Redesigning a helical minibinder for a Hahella cupin protein

The binder covers a patch near the C-terminal end of its target, a cupin domain-containing protein from an unclassified Hahella. Short helices and loops form this surface, with acidic side chains at one end, leucines in the middle, and a proline, a lysine and a phenylalanine at the other end. The 79-residue minibinder lays two helices against it.

Target sequence: MTSDVSPSIQQLVDQLQLSPHPEGGFYRRIFAAPFVVSTPHGERPSATLIYYLLPLGAFSQWHRLRHDEIWLHLGGDRIQIHAIAPDGALVTQTIGPDGGRDAHVPRMRWLAAEPEPGPAGYALVSCIVSPGFDFADFEMGDADELTLLYPKHFDLILRLSRSGSQGG

Starting binder: GEEEYEAELRIYQKISIILSIIARFLERIIERTDPDSEISKKARALLRIVRAAMERVKKRGLELIAILREIRAAKRRQQ

In silico complex, binder last:
């Protein structure tokens, strides 16, 4: 009988050369297409690709992109990906080692994600953005604003938000 | 001032959440009852009132966020 040992989170961060992401977790861009396209907000690579690591207990806080995003499960535990459409509809996609391995989040959806509990203690994914990712297309969610826009989803919004300087 | 606007914003956030809970309850009643029943008709009428209130609360809340953003931006320019 052989035993399987999952790499520690720090070992994965080191091995994959990951850095902290503003929305949560750790990432590294591994591909930016040399073919450039024009968008209303400037030129972008036609696609970009990252590794994205979310330890259990961490989450990708609510954010929005001007462009489509695809998530591919690479390792670790299941991950839930929540998207709120402009009309308020919530879609949750779960990807993992034992189910679907890919999810598409259309542009201009508020998006958050978190790993499910499991034996690995993390989820590792690849995120593809097309046209390619640029922080000019990225918007971090404001929990106060999001709960007013989508009060039906207040519990999920608050759970996957980090407090800003809220005062008191 | 900023603190007063923040306090007002928190009140409107709580009201918005409460109204959304009421709206979901009414929606479930409508889903589970005959559309021609008295209960369904009353639930639909009340849901319209609740949704109108939700829109007013949302509008004011978003105005407060805009005001707070302007105040905070002005403070950063002075520093």
């Amino acid at each position: 009988m052989t035993s399987d040992v999952s790499p520690s989170i720090q070992q994965l961060v080191d091995q994959l050369q990951l850095s902290p992401h503003p929305e949560g977790g750790f990432y590294r861009r591994i591909f930016a297409a040399p073919f450039v396209v024009s968008t209303p907000h400037g030129e972008r690579p036609s696609a970009t690709l990252i590794y994205y690591l979310l330890p259990l207990g961490a989450f990708s806080q609510w954010h929005r992109l001007r462009h489509d995003e695809i998530w591919l499960h690479l390792g670790g535990d299941r991950i839930q990906i929540h998207a709120i459409a402009p009309d308020g509809a919530l879609v949750t996609q779960t990807i993992g080692p034992d189910g679907g391995r890919d999810a598409h989040v259309p542009r201009m959806r508020w998006l958050a994600a978190e790993p499910e509990p499991g034996p690995a203690g993390y989820a590792l994914v690849s995120c593809i953005v097309s046209p390619g990712f640029d922080f000019a297309d990225f918007e971090m969610g404001d929990a106060d604003e999001l709960t007013l826009l989508y009060p039906k989803h207040f519990d999920l919004i608050l759970r996957l938000s980090r407090s800003g300087s809220q005062g008191g | 001032g900023e603190e007063e606007y923040e306090a007002e914003l928190r009140i409107y956030q709580k009201i918005s959440i409460i109204l959304s809970i009421i709206a979901r309850f009414l929606e479930r009643i409508i889903e589970r009852t005959d559309p021609d029943s008295e209960i369904s008709k009353k639930a639909r009428a009340l849901l319209r009132i609740v949704r109108a209130a939700m829109e007013r609360v949302k509008k004011r809340g978003l105005e407060l966020i805009a005001i707070l953003r302007e105040i905070r931006a002005a403070k950063r320019r002075q520093q």

Every structure and binding outcome here is computed, not measured. Each trial is compared with the reference, the best design so far. Replacements are always in the binder, and residues numbered above 79 belong to the target.

Q: Arg10 has no steady target contact, while Arg69 forms salt bridges with Asp142 and Glu145. What is the expected effect of Arg10Met and Arg69Lys?

A: They are expected to diminish binding, and the variant cannot be placed reliably on the target. Lysine keeps the charge but may bridge the acids less well than arginine's broad tip, though either replacement could be responsible.

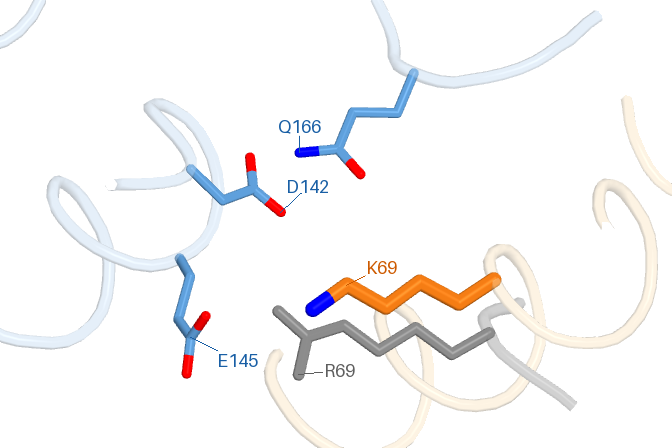
Arg69Lys near Asp142, Glu145 and Gln166, with the old side chain gray, the new one orange and target residues blue. In every panel, a dashed line is a polar contact in that particular model; the discussion ignores those that don't recur across predictions.

Q: Ser20 rests on Pro151 and hydrogen bonds to its backbone. How does predicted affinity change with Ser20Ile and, at the free Arg10, Arg10Ser?

A: Predicted affinity falls sharply, and the binding position is uncertain. Branched isoleucine cannot make serine's hydrogen bond and may be too bulky so close to the target's backbone.

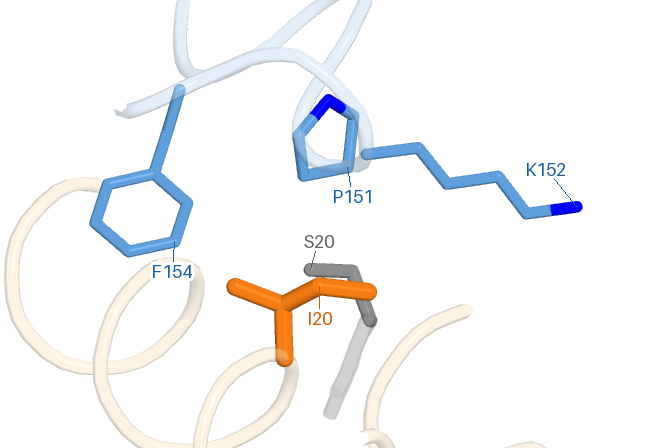
Ser20Ile near Pro151, Lys152 and Phe154.

Q: Glu27 only brushes Lys152, and Arg10 has no regular partner. Do Arg10Lys and Glu27Gln help or harm?

A: They harm predicted binding, leaving no trustworthy model of the complex. Glutamine removes a negative charge near the target's lysine, which may matter, but the old contacts explain little.

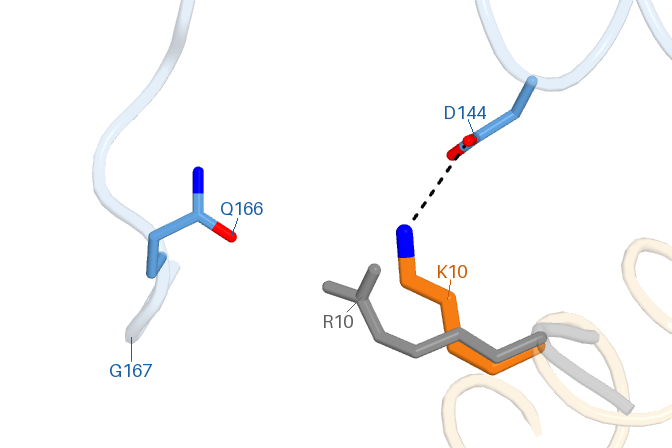
Arg10Lys near Asp144, Gln166 and Gly167.

Q: Ile65 lies against Asp144, Glu145 and Leu148, while Arg72 makes no lasting contact. How do Ile65His and Arg72Thr change binding?

A: They erode predicted binding badly, and no clear docking emerges. Histidine's wide, polar ring may fit poorly where isoleucine sits, and losing Arg72 could reduce attraction to the acidic patch.

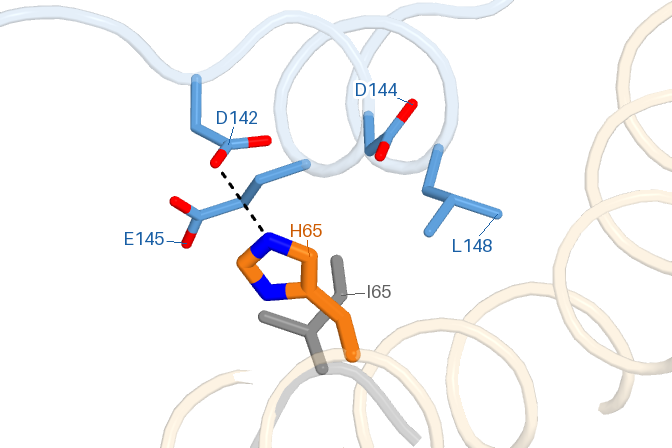
Ile65His near Asp142, Asp144, Glu145 and Leu148.

Q: Tyr12 grazes Leu148, and Arg69 pairs with Asp142 and Glu145. Do Tyr12His and Arg69Glu weaken binding?

A: Yes, the prediction is far weaker, with no dependable placement. Charge reversal is the likely cause, since glutamate would face acids that repel it, although Tyr12His is not tested alone.

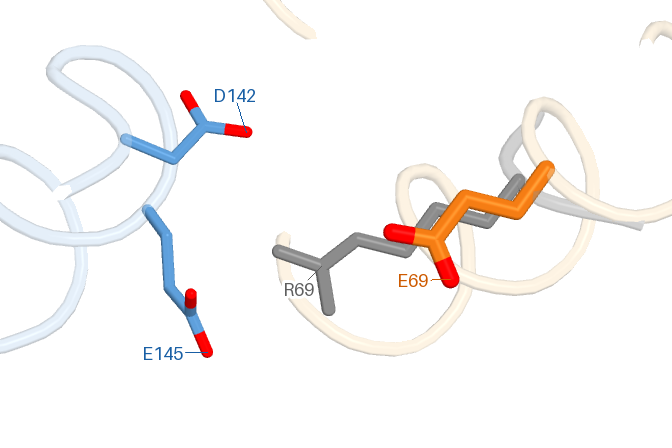
Arg69Glu near Asp142 and Glu145, with the variant laid onto the earlier design's pose.

Q: Gln13 hydrogen bonds to Asp144 and Thr147 and leans on Leu148, while Arg24 rests against Lys152. Is binding preserved with Gln13Leu and Arg24Asn?

A: Preserved and greatly improved, the prediction says, and this becomes the reference. Leu13 nestles against Asp144, Thr147 and Leu148, and Asn24 has no steady partner. Elsewhere, Arg10 gains a salt bridge to Asp144 and Ile17 reaches Thr147, though Glu6 comes near the like-charged Asp144 and Lys58 leaves Leu149. Nonpolar contact may be worth more here than glutamine's hydrogen bonds, and removing a positive charge beside Lys152 may also help.

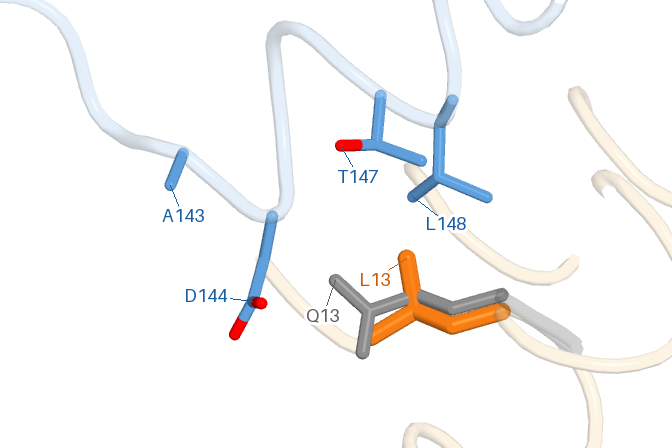
Gln13Leu near Ala143, Asp144, Thr147 and Leu148.

Q: Arg10 now pairs with Asp144, and Leu62 sits against Leu148. What should Arg10Leu and Leu62Lys do to binding?

A: They are expected to diminish it greatly, and the modelled position becomes unreliable. Both suggest a mismatch: leucine cannot form the salt bridge, and lysine brings charge to a greasy spot.

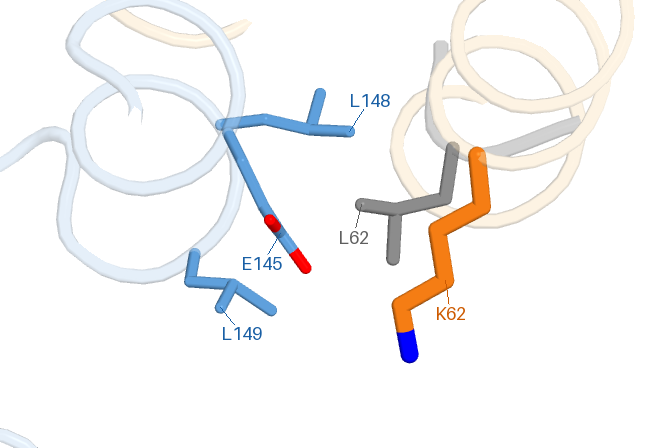
Leu62Lys near Glu145, Leu148 and Leu149.

Q: Ile17 contacts Thr147 and Phe154, while Met54 just reaches Pro151. Where does predicted affinity go with Ile17Tyr and Met54Gln?

A: It falls. Tyr17 keeps Phe154 but loses Thr147, and Gln54 still only skims Pro151. Leu13 also loses Thr147, Ile65 loses Leu148, and Ser20 loses a hydrogen bond to the Lys152 backbone. The larger ring may be nudging the helices out of place.

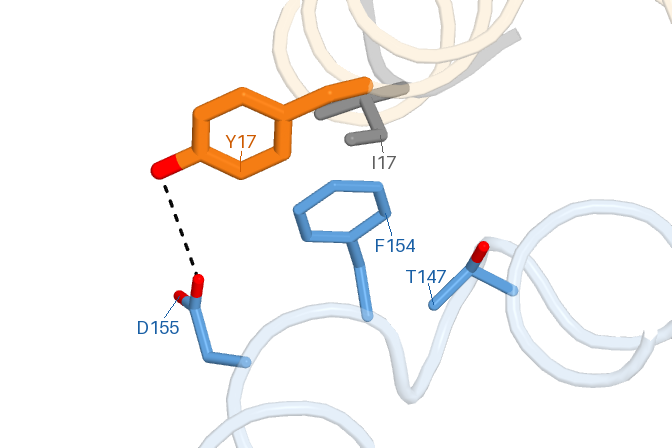
Ile17Tyr near Thr147, Phe154 and Asp155.

Q: Arg10 bridges to Asp144, while Ser20 touches Pro151 and hydrogen bonds to the Lys152 backbone. Do Arg10His and Ser20Asp help or harm?

A: They harm, according to the prediction. His10 loses steady contact. Asp20 stays on Pro151 and forms a salt bridge with Lys152, Asn24 hydrogen bonds to that lysine, and Lys58 regains Leu149. These gains perhaps cannot offset the lost arginine or the cost of shielding aspartate from water.

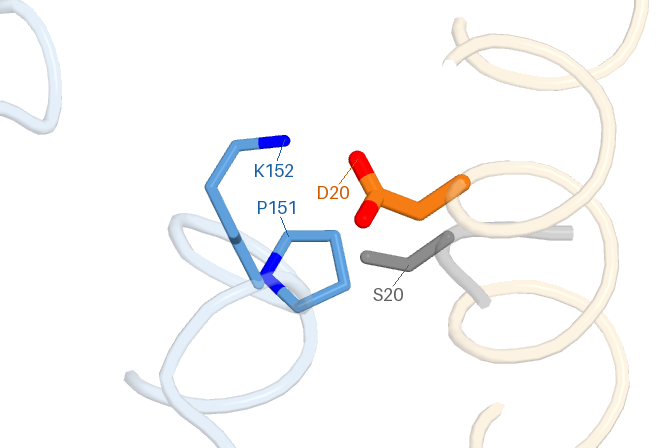
Ser20Asp near Pro151 and Lys152.

Q: Ser16 lightly touches Thr147, Leu148 and Pro151, and Arg51 has no steady contact. How do Ser16Ile and Arg51Asp change binding?

A: They boost predicted binding, and both enter the reference. Ile16 settles on Leu148 and Pro151, while Asp51 remains unpaired. Met54 closes onto Pro151 and Lys58 onto Leu149, though Ser20 loses its bond to the Lys152 backbone. Isoleucine plausibly fills a nonpolar gap, but the charge reversal may contribute.

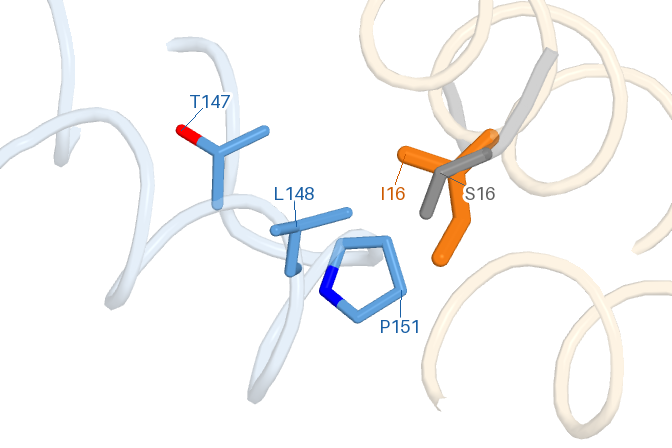
Ser16Ile near Thr147, Leu148 and Pro151.

Q: Asn24 grazes Lys152, and Ile65 rests on Asp144, Glu145 and Leu148. Do Asn24Ser and Ile65Thr weaken binding?

A: No, predicted binding looks about the same, so the reference stays. Ser24 and Thr65 touch the same neighbours only lightly, and Arg69 loses its bridge to Asp142. Position 65 apparently tolerates a smaller branched side chain more readily than histidine's ring.

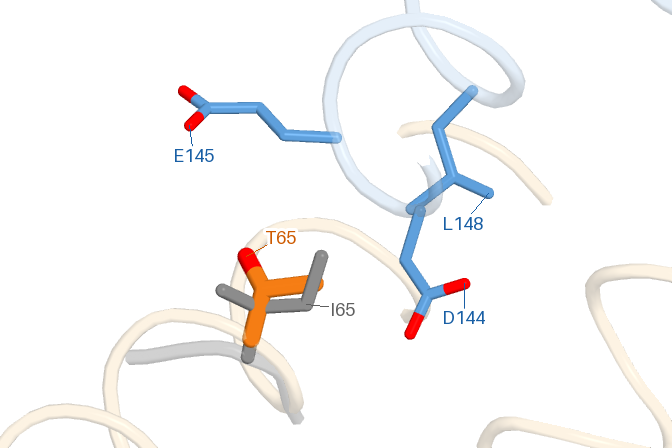
Ile65Thr near Asp144, Glu145 and Leu148.

Q: Leu9 skims Asp144 and Leu148, while Ser20 sits on Pro151 and bonds to its backbone. Is binding preserved with Leu9Phe and Ser20Phe?

A: No, it is predicted to be much reduced. Phe9 contacts Asp144, and Phe20 contacts Pro151 and Lys152. However, Ile21 loses Phe154, Glu27 loses a salt bridge to Lys152, and Ile65 loses Asp144. The rings probably prop the surfaces apart, consistent with the earlier result for isoleucine at 20.

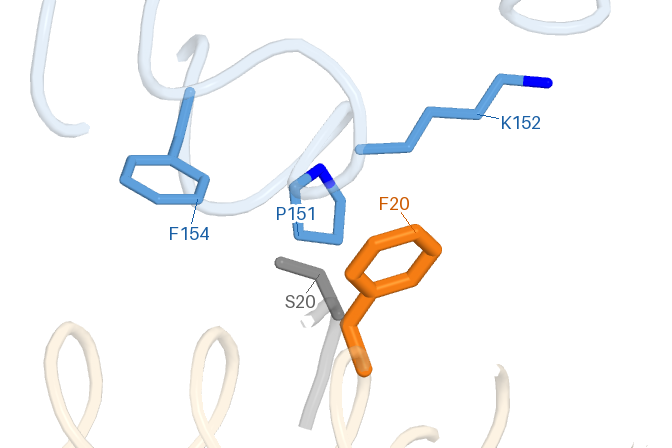
Ser20Phe near Pro151, Lys152 and Phe154.

Q: Ser20 has its Pro151 contact and hydrogen bond, and Lys58 lies across Leu148 and Leu149. What effect is expected from Ser20Ala and Lys58Ala?

A: They are expected to enhance binding, and both are carried forward. Ala20 fits against Pro151 and Phe154, while Ala58 merely brushes Leu148. Around Lys152, Asn24 gains a backbone hydrogen bond, Glu27 gains close contact and Asp51 forms a salt bridge. Smaller side chains may let the binder sit closer, though the credit cannot be divided.

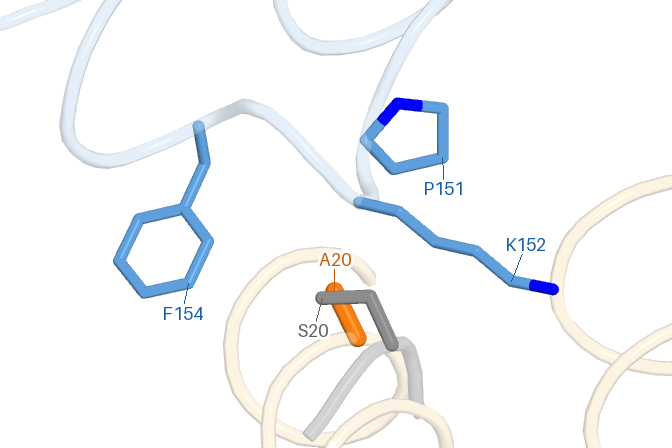
Ser20Ala near Pro151, Lys152 and Phe154.

Q: Asn24 bonds to the Lys152 backbone, and Ala58 just reaches Leu148. How does predicted affinity respond to Asn24Gln and Ala58Ile?

A: It falls. Gln24 keeps the hydrogen bond and Ile58 presses on Leu148, but Lys152 loses its close contact with Glu27 and its salt bridge with Asp51. Extra bulk at either position may undo the snug fit.

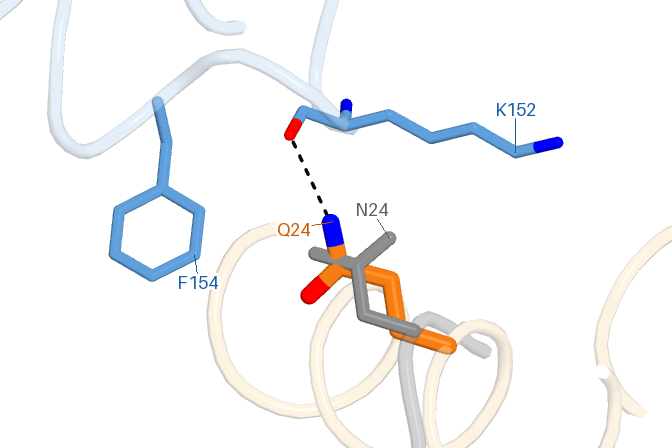
Asn24Gln near Lys152 and Phe154.

Q: Leu9 grazes Asp144 and Leu148, while Met54 lies against Pro151 and Lys152. Do Leu9Ile and Met54Ile help or harm?

A: Neither, really, as far as the prediction goes, and the reference stands. Ile9 grazes only Asp144, Ile54 holds Pro151 but not Lys152, and Glu6 is no longer close to Asp144. Similar nonpolar side chains seem able to serve here.

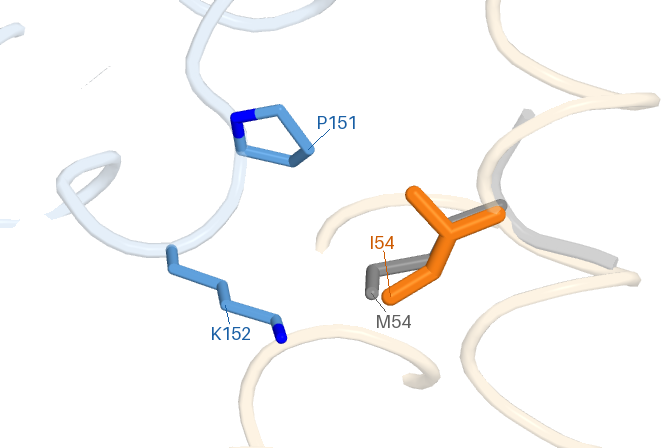
Met54Ile near Pro151 and Lys152.

Q: Ile17 contacts Thr147 and Phe154, and Ala20 contacts Pro151 and Phe154. How do Ile17Asn and Ala20Gly change binding?

A: They erode predicted binding severely. Asn17 makes only faint contact with Thr147, Phe154 and Leu158, as does Gly20 with Pro151 and Phe154. Together they strip away nonpolar surface around Phe154, and glycine may also loosen the helix.

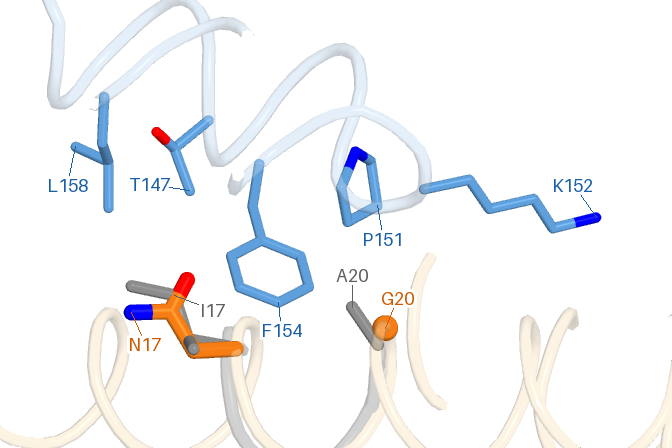
Ile17Asn and Ala20Gly near Thr147, Pro151, Lys152, Phe154 and Leu158.

Q: Ile17 spans Thr147 and Phe154, and Asn24 bonds to the Lys152 backbone. Do Ile17Tyr and Asn24Trp weaken binding?

A: Yes, they are predicted to. Tyr17 again keeps Phe154 and loses Thr147, while Trp24 finds no steady contact. Seeing the same loss beside a different replacement suggests that tyrosine's shape suits this site poorly.

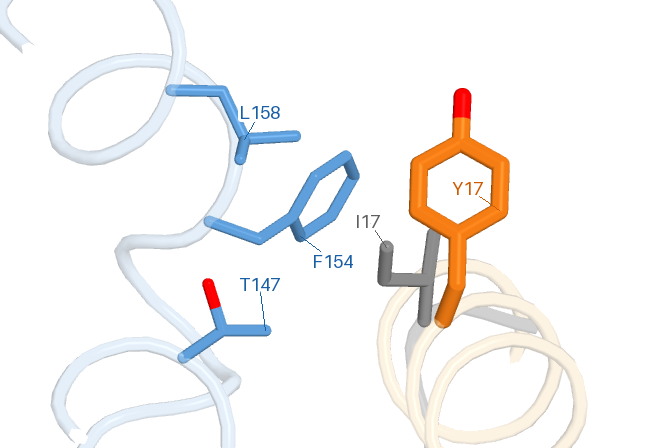
Ile17Tyr near Thr147, Phe154 and Leu158.

The best design overall carries Gln13Leu, Ser16Ile, Ser20Ala, Arg24Asn, Arg51Asp and Lys58Ala. Its predicted binding is far better than the starting design's, and its interface is modelled with confidence.

Final binder: GEEEYEAELRIYLKIIIILAIIANFLERIIERTDPDSEISKKARALLRIVDAAMERVAKRGLELIAILREIRAAKRRQQ

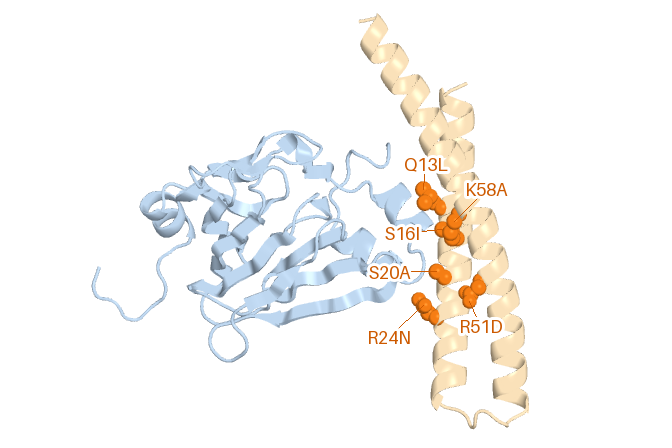
The whole final complex, with the target pale blue, the binder pale orange and side chains that differ from the start as orange spheres.

What does this target want? With the caution that replacements were tested in pairs, the predictions favor a nonpolar centre. Binder residues Leu13, Ile16, Leu62 and Ile65 surround Leu148, Ile17 and Ile21 meet Phe154, and Met54 covers Pro151. Threonine appears tolerable at 65, as does isoleucine at 54. Size matters too: alanine is favored at 20 and 58, and a short polar side chain at 24.

At the edges, the predictions favor complementary charge, with Arg69 facing Asp142 and Glu145, and Glu27 and Asp51 facing Lys152. Arg10 is worth keeping, since every variant without it fares worse, even though it has no steady contact in the final model. They argue against bulk or glycine at 20, tyrosine or asparagine at 17, large side chains at 24, lysine at 62, histidine at 65 and an acid at 69.